Biochemist: The site on the SSB domain of Helicobacter pylori single-stranded DNA-binding protein mixes greasy side chains with charges and polar backbone groups. How does a binder cover the former while compensating the latter for the water they lose?

The target sequence is: MFNKVIMVGRLTRNVELKYLPSGSAAATIGLATSRRFKKQDGTLGEEVCFIDARLFGRTAEIANQYLSKGSSVLIEGRLTYESWMDQTGKKNSRHTITADSLQFMD

The starting design, an 84-residue minibinder, is: GRFEEFFALLRELERLTDDPVLARLIRAQSRVASRFRRELRRRVGGRSVEDLSPEDRRLYEFISQQLDNAMGFWGRMLEELKAQ

In silico complex, binder last:
Amino acid sequence: MFNKVIMVGRLTRNVELKYLPSGSAAATIGLATSRRFKKQDGTLGEEVCFIDARLFGRTAEIANQYLSKGSSVLIEGRLTYESWMDQTGKKNSRHTITADSLQFMD
Amino acid sequence: GRFEEFFALLRELERLTDDPVLARLIRAQSRVASRFRRELRRRVGGRSVEDLSPEDRRLYEFISQQLDNAMGFWGRMLEELKAQ
Repeated sequence: MFNKVIMVGRLTRNVELKYLPSGSAAATIGLATSRRFKKQDGTLGEEVCFIDARLFGRTAEIANQYLSKGSSVLIEGRLTYESWMDQTGKKNSRHTITADSLQFMD
Repeated sequence: GRFEEFFALLRELERLTDDPVLARLIRAQSRVASRFRRELRRRVGGRSVEDLSPEDRRLYEFISQQLDNAMGFWGRMLEELKAQ
């Protein structure tokens, strides 16, 4: 099996940092990435993708220290399916990126 | 040094790509690397890592890790472009 995500995007909000029971840092960043394309009618289109990324350990601490809303990054990692039961007993799910590495792009 | 190797890698990538989006990313990476090299020269200079303050040592380690990540990623990208 093979699962790889590579994305350049901008942070949509400031970094959310927390610490796991182990004492290790965990952070969540919201990312937006877009592409422009020509539609069949000749006009310009734009697709925007929003996704959260999970960072751990030193990468999480560095992100919290140096990144803010609007920062540009390159993320390399994998696509992760998250699910949980909410307070009403309903199943919820989303996809996130679990980052293996992060590079500053600005 | 390592920065000079990285800049040479980015120049080769820019030479081989026709994709204007990829070219912009390569140039962005070059600007970031230049800024990191300048900051390292200012904060560390020619001093040995053992002589750095804890803050300057953390910066050195951060920049080193960023360069490692970038060389790894862009090195793999260069191999892909050469294989085409």

Structural biologist: Every structure and binding outcome here is predicted, and none is measured. The binder starts with two helices against the site. From its second helix, Leu25, Gln29, Val32, Arg35 and Phe36 meet the target stretch from Gln103 to Asp106. From its third, Phe62 and Phe73 cover hydrophobic patches, Gln66 bonds to target backbone, and Glu61 and Arg76 form salt bridges.

Biochemist: What happens with lysine in place of the binder's Gln29?

Structural biologist: Predicted binding is improved, and this becomes the current lead. Lysine keeps the hydrogen bond to target Gln103 and the packing against Met105, and adds a bond to the backbone of Phe104, perhaps through its longer reach. Binder Trp74 also gains a hydrogen bond to target Gln103.

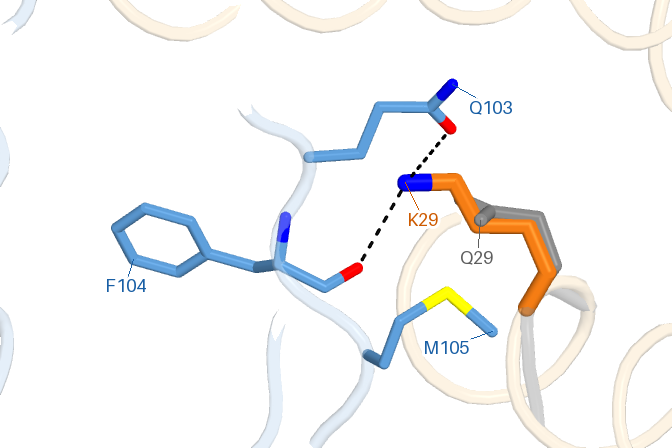
Lysine (orange) in place of binder Gln29 (gray), with target Gln103, Phe104 and Met105 in blue. In every panel, a dashed line is a polar contact in that particular model; a bond that most other predictions lack is treated as absent in the text.

Biochemist: And glutamine in place of Trp74, on the binder's third helix?

Structural biologist: That brings a large predicted loss. Tryptophan bonds to target Gln103 and rests against Met105, whereas the glutamine variant cannot be placed reliably. Glutamine can also donate a hydrogen bond, so the indole's size and shape may be what is missing.

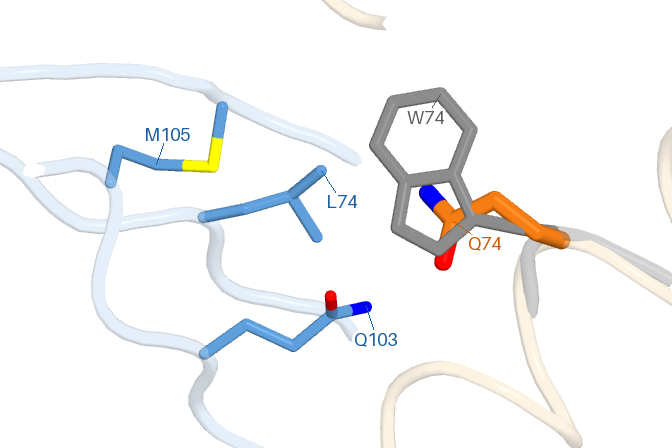
Glutamine in place of binder Trp74, with target Leu74, Gln103 and Met105.

Biochemist: The next round puts isoleucine in place of the binder's Val32, and tyrosine in place of both Ile63 and Trp74.

Structural biologist: The modelled interface deteriorates sharply, and the binder sits differently. Residue 32 moves from target Phe104, Met105 and Asp106 to Leu74 and Met105. Residue 63, previously unengaged, meets target Phe104, and Tyr74 leaves the tryptophan's partners for target Ile6 and Glu76, hydrogen-bonding to the latter. No single mutation can be blamed.

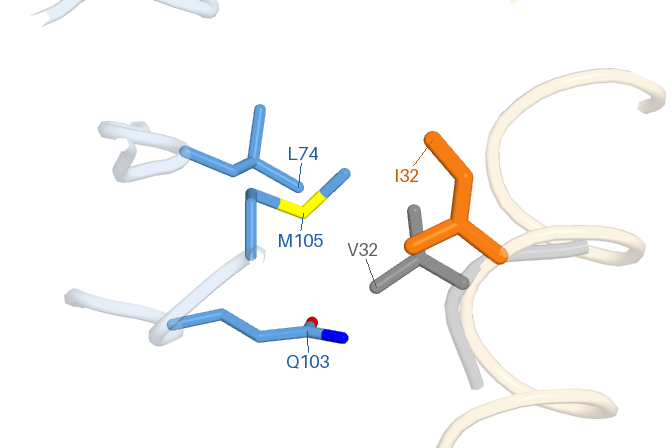
Isoleucine in place of binder Val32, the old binder overlaid on the new pose, with target Leu74, Gln103 and Met105.

Biochemist: What about tyrosine in place of binder Val32, with phenylalanine in place of both Met71 and Trp74?

Structural biologist: By the model, that design is far less likely to bind. The pose shifts here too: Tyr32 lies against target Gln103 and Met105, Phe74 moves to target Phe104, and position 71 still has no lasting partner. A bulky ring may not fit the valine's space, but the mutations are confounded.

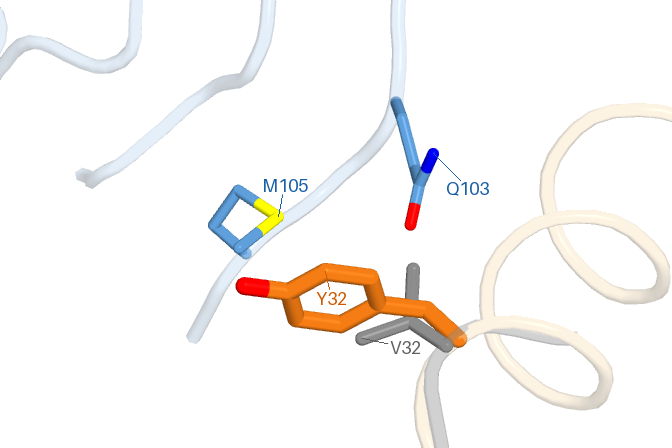
Tyrosine in place of binder Val32, the old binder overlaid on the new pose, with target Gln103 and Met105.

Biochemist: Suppose the binder has glutamine in place of Lys29, and methionine in place of both Phe36 and Gln65.

Structural biologist: Predicted binding is reduced. Gln29 holds only target Gln103, Met36 merely grazes target Phe104, and binder Val32 loses that ring as well. Met65 settles against target Arg58 and Ile62, and binder Glu61 and Asn69 gain hydrogen bonds, but these apparently cannot offset the looser hold around target Phe104.

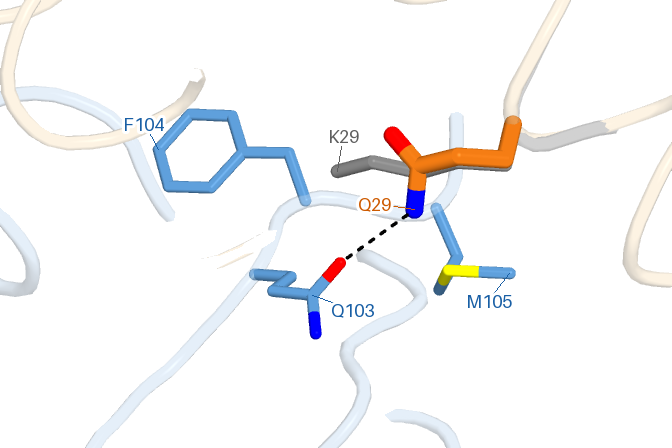
Glutamine in place of binder Lys29, with target Gln103, Phe104 and Met105.

Biochemist: How does valine in place of the binder's Gln66 fare?

Structural biologist: Predicted binding is essentially unchanged, so the current lead stays. Valine cannot make glutamine's bonds to the backbone of target Leu102 and Phe104, but it packs against Phe104, while binder Asn69 takes up a bond to the target's Leu102 backbone. The exchanges seem to balance.

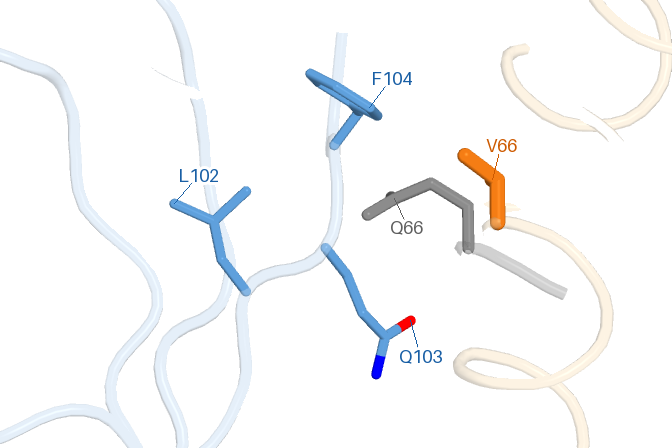
Valine in place of binder Gln66, with target Leu102, Gln103 and Phe104.

Biochemist: And glutamate in place of each of the binder's Lys29, Arg37 and Ser64?

Structural biologist: That is expected to reduce affinity greatly, and no dependable arrangement emerges. Of the replaced residues, only Lys29 steadily engages the target. A carboxylate cannot donate a hydrogen bond as lysine does to the target's Phe104 backbone, which makes position 29 a suspect, though it is not isolated.

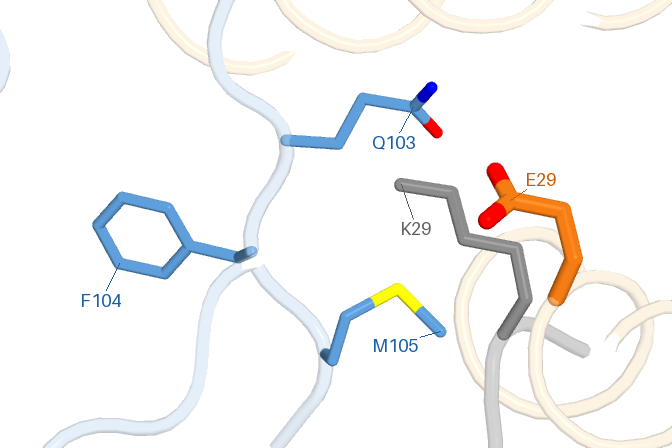
Glutamate in place of binder Lys29, with target Gln103, Phe104 and Met105.

Biochemist: Next, the binder takes leucine in place of Lys29, aspartate in place of Glu61 and phenylalanine in place of Trp74.

Structural biologist: The predicted loss is large, and the binder's placement becomes uncertain. Glu61 has no steady contact to lose, but Lys29 and Trp74 both bond to target Gln103. Their replacements lack side-chain donors, so hydrophobic bulk alone may be insufficient there.

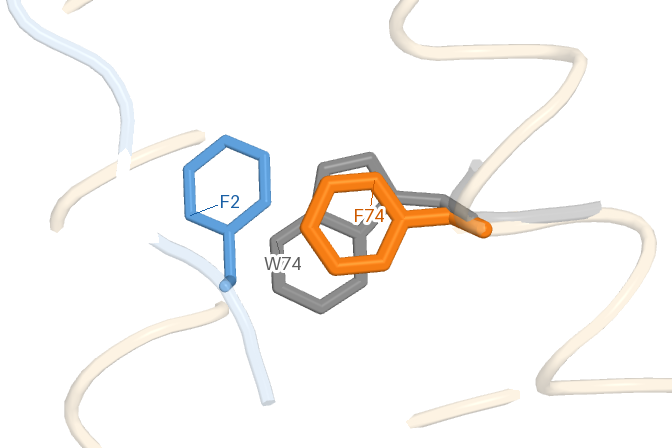
Phenylalanine in place of binder Trp74, the old binder overlaid on the new pose, with target Phe2.

Biochemist: What does asparagine in place of binder Trp74 do by itself?

Structural biologist: Predicted binding is greatly reduced. The short amide keeps no stable contact with target Gln103 or Met105. Binder Leu25 also leaves target Val8, and binder Lys29 and Val32 lose target Phe104. Despite new contacts elsewhere, this suggests that tryptophan helps seat the neighbouring helix.

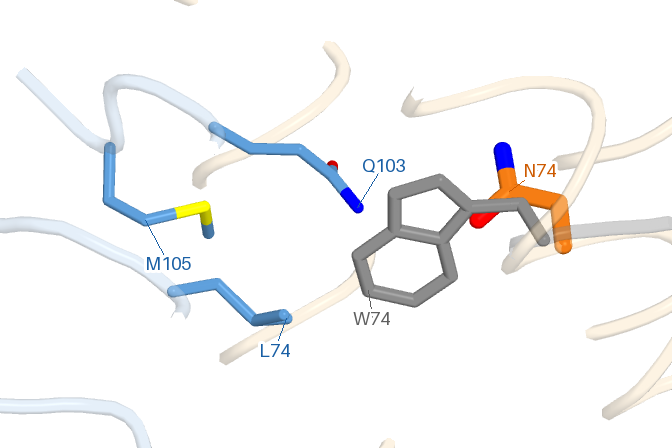
Asparagine in place of binder Trp74, with target Leu74, Gln103 and Met105.

Biochemist: And glutamine in place of Ala70, one turn earlier in that binder helix?

Structural biologist: The modelled interface deteriorates. Alanine only brushes target Gln103, while glutamine packs against it. Other contacts appear, but binder Gln66 loses its bonds to the target's Leu102 and Phe104 backbone. The extra bulk plausibly disturbs the close fit of helix against strand.

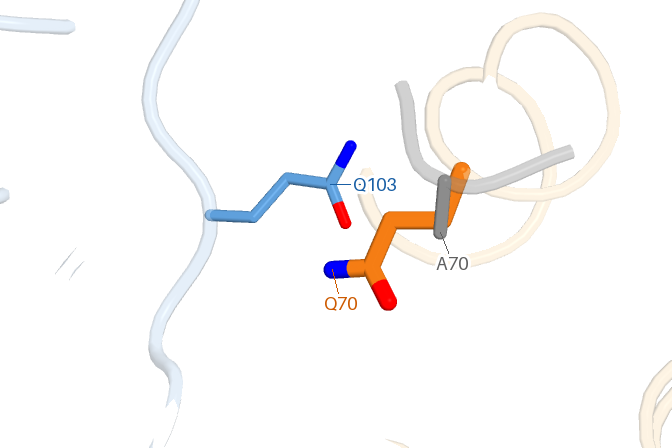
Glutamine in place of binder Ala70, with target Gln103.

Biochemist: What of arginine in place of binder Glu5, leucine in place of Gln65 and phenylalanine in place of Trp74?

Structural biologist: Together they are expected to reduce affinity. Position 5 stays out of contact, and Leu65 turns a glancing touch on target Ile62 into packing. Phe74 only skims target Leu74 and Gln103, without tryptophan's hydrogen bond or its contact with Met105. That may be the cost, although the mutations come together.

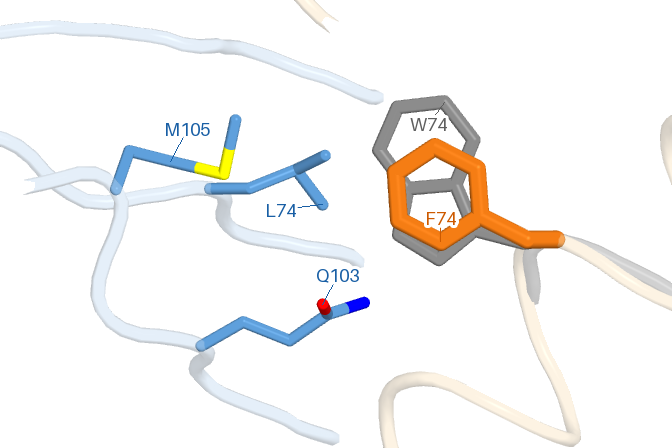
Phenylalanine in place of binder Trp74, with target Leu74, Gln103 and Met105.

Biochemist: How about aspartate in place of the binder's Gln65?

Structural biologist: There is a slight predicted gain, and Asp65 joins Lys29 in the current lead. Glutamine lightly touches target Arg58, Thr59 and Ile62, and aspartate has no steady partner, so the contacts do not explain it.

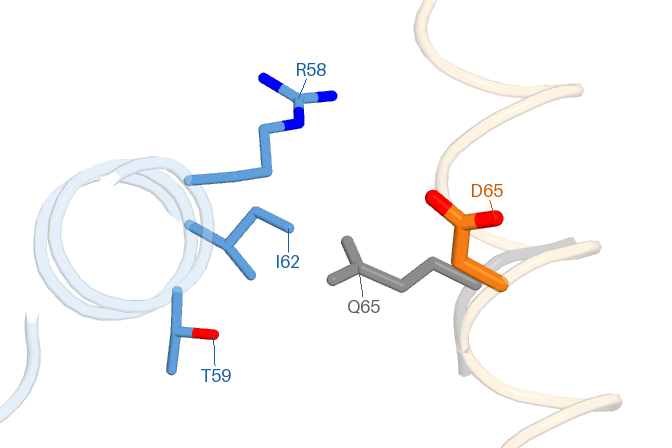
Aspartate in place of binder Gln65, with target Arg58, Thr59 and Ile62.

Biochemist: Now the binder has alanine in place of Lys29, tyrosine in place of Phe62 and asparagine in place of Phe73.

Structural biologist: It is much less likely to bind, by the model, which finds no convincing placement. In the current lead, Phe62 covers target Ile62, Tyr66 and Phe104, and Phe73 covers target Ile6, Leu74 and Glu76. Adding polarity at these largely greasy patches could hurt, as could removing lysine's hydrogen bonds.

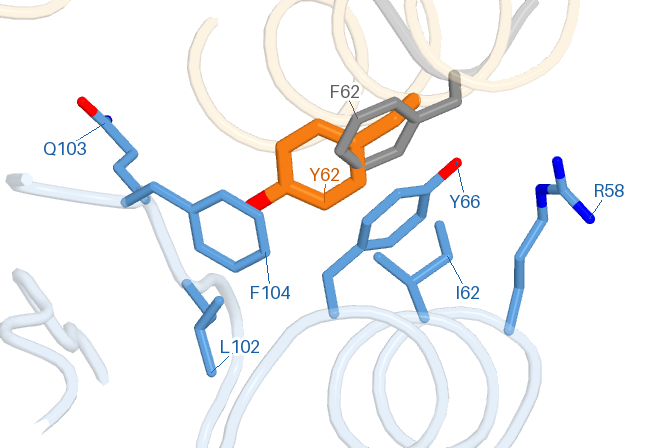
Tyrosine in place of binder Phe62, with target Arg58, Ile62, Tyr66, Leu102, Gln103 and Phe104.

Biochemist: And aspartate in place of the binder's own Arg58?

Structural biologist: Predicted binding stays about level, and the mutation is not kept. A faint contact with target Arg58 gives way to one with target Tyr66, while binder Arg24 comes near the similarly charged target Arg36. Position 58 seems too peripheral for its charge to matter much.

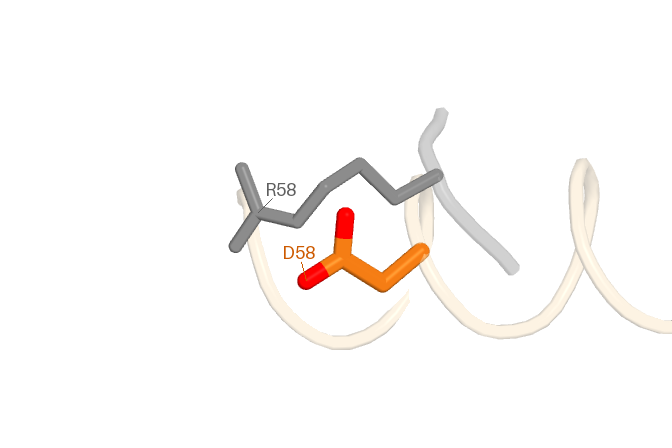
Aspartate in place of binder Arg58, with no target residue near enough to draw.

Biochemist: What follows from serine in place of binder Trp74?

Structural biologist: A large predicted loss follows. Serine keeps neither the packing against target Leu74 and Met105 nor the bond to Gln103. As with asparagine, binder Leu25 loses target Val8 and binder Lys29 loses its backbone partner. A new salt bridge from binder Glu61 to target Arg58 apparently cannot compensate.

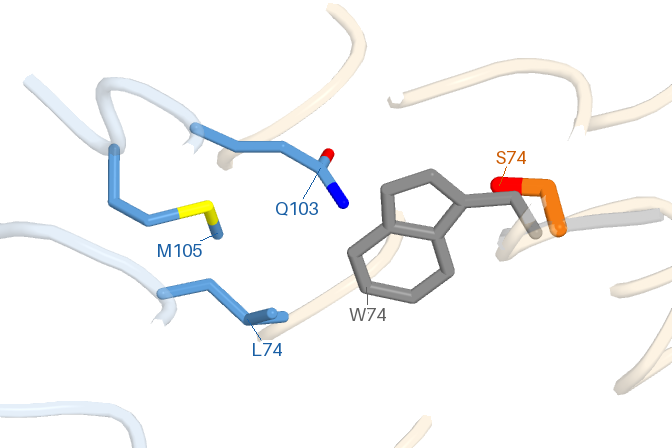
Serine in place of binder Trp74, with target Leu74, Gln103 and Met105.

Biochemist: And threonine in place of binder Ala70?

Structural biologist: Predicted binding is reduced. Threonine turns a light touch on target Gln103 into a hydrogen bond, binder Arg58 pairs with target Glu61, and binder Glu61 gains a backbone hydrogen bond to target Arg58. Those additions do not explain the loss, but the glutamine result also suggests that this position suits a small residue.

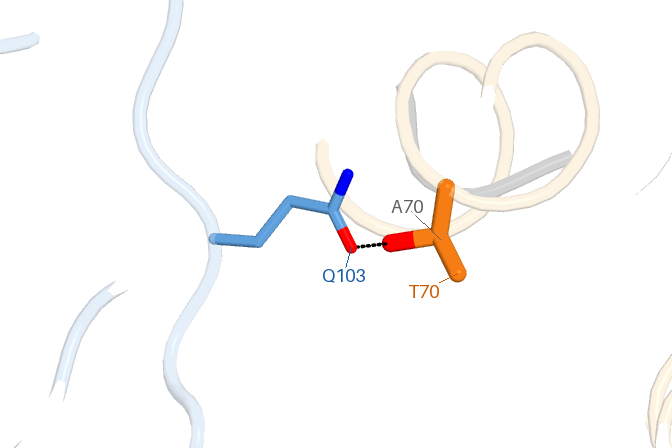
Threonine in place of binder Ala70, with target Gln103.

Biochemist: The next round puts leucine in place of binder Phe3, aspartate in place of Glu61 and methionine in place of Phe62.

Structural biologist: The modelled interface improves, and all three enter the current lead. Position 3 remains unengaged, Asp61 now grazes target Arg58, and Met62 retains target Ile62, Tyr66 and Phe104. Binder Asp65, Gln66 and Asn69 gain packing against target Ile62, Gln103 and Ser101 respectively, while binder Phe73 loses target Glu76. Flexible methionine may let the helix settle, but its contribution is not isolated.

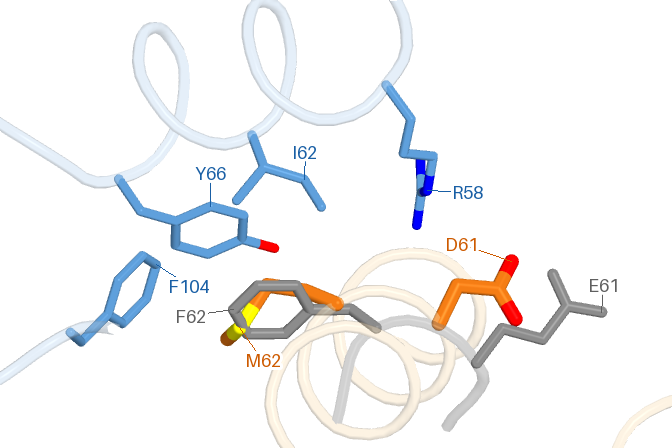
Methionine in place of binder Phe62 and aspartate in place of Glu61, with target Arg58, Ile62, Tyr66 and Phe104.

Biochemist: What about phenylalanine in place of binder Leu59, with glutamine in place of both Asp65 and Met77?

Structural biologist: Predicted binding is much the same, so the current lead stands. Residue 59 still only brushes target Tyr66, and residue 77 stays unengaged. Gln65 keeps target Ile62 and adds a hydrogen bond to Thr59, and binder Phe73 regains target Glu76, without evident net benefit.

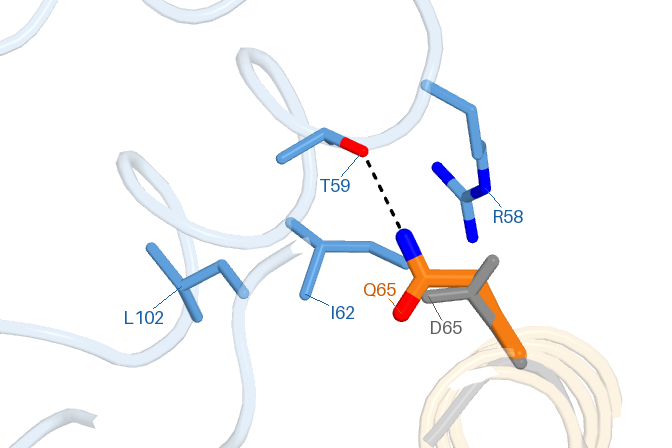
Glutamine in place of binder Asp65, with target Arg58, Thr59, Ile62 and Leu102.

Biochemist: Which design comes out best overall?

Structural biologist: The one carrying Leu3, Lys29, Asp61, Met62 and Asp65. It shows a large predicted gain over the start, and its interface is modelled with confidence.

Its sequence is: GRLEEFFALLRELERLTDDPVLARLIRAKSRVASRFRRELRRRVGGRSVEDLSPEDRRLYDMISDQLDNAMGFWGRMLEELKAQ

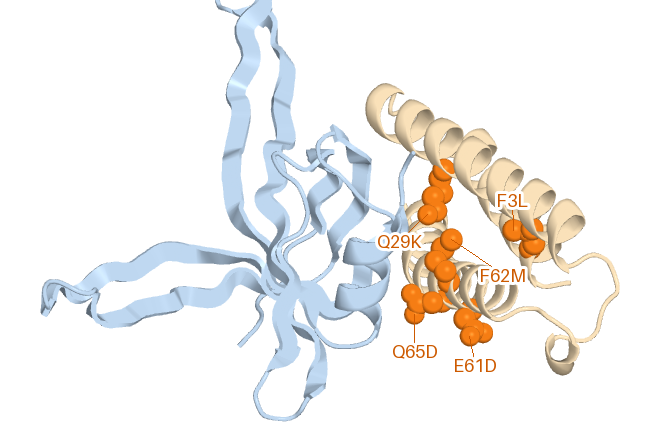
The whole final complex, with the target pale blue, the binder pale orange and side chains that differ from the start as orange spheres.

Biochemist: So what does this target want from a binder?

Structural biologist: The predictions favor a mixed polar and hydrophobic grip on target Leu102 through Asp106. Binder Lys29 and Trp74 each hydrogen-bond to target Gln103 while lying against Met105, and lysine also reaches the backbone. Around them, the favored design keeps hydrophobic side chains at binder positions 25, 32, 36, 62 and 73, with Arg35 and Asn69 bonding to target backbone and Arg76 pairing with target Glu76, though none of these is tested alone. Binder position 66 accepts either glutamine's hydrogen bonds or valine's packing.

The predictions disfavor replacing the binder's Trp74 or enlarging its Ala70, and every combination that removes Lys29 fares worse. They favor preserving that close central fit over simply adding contacts around it.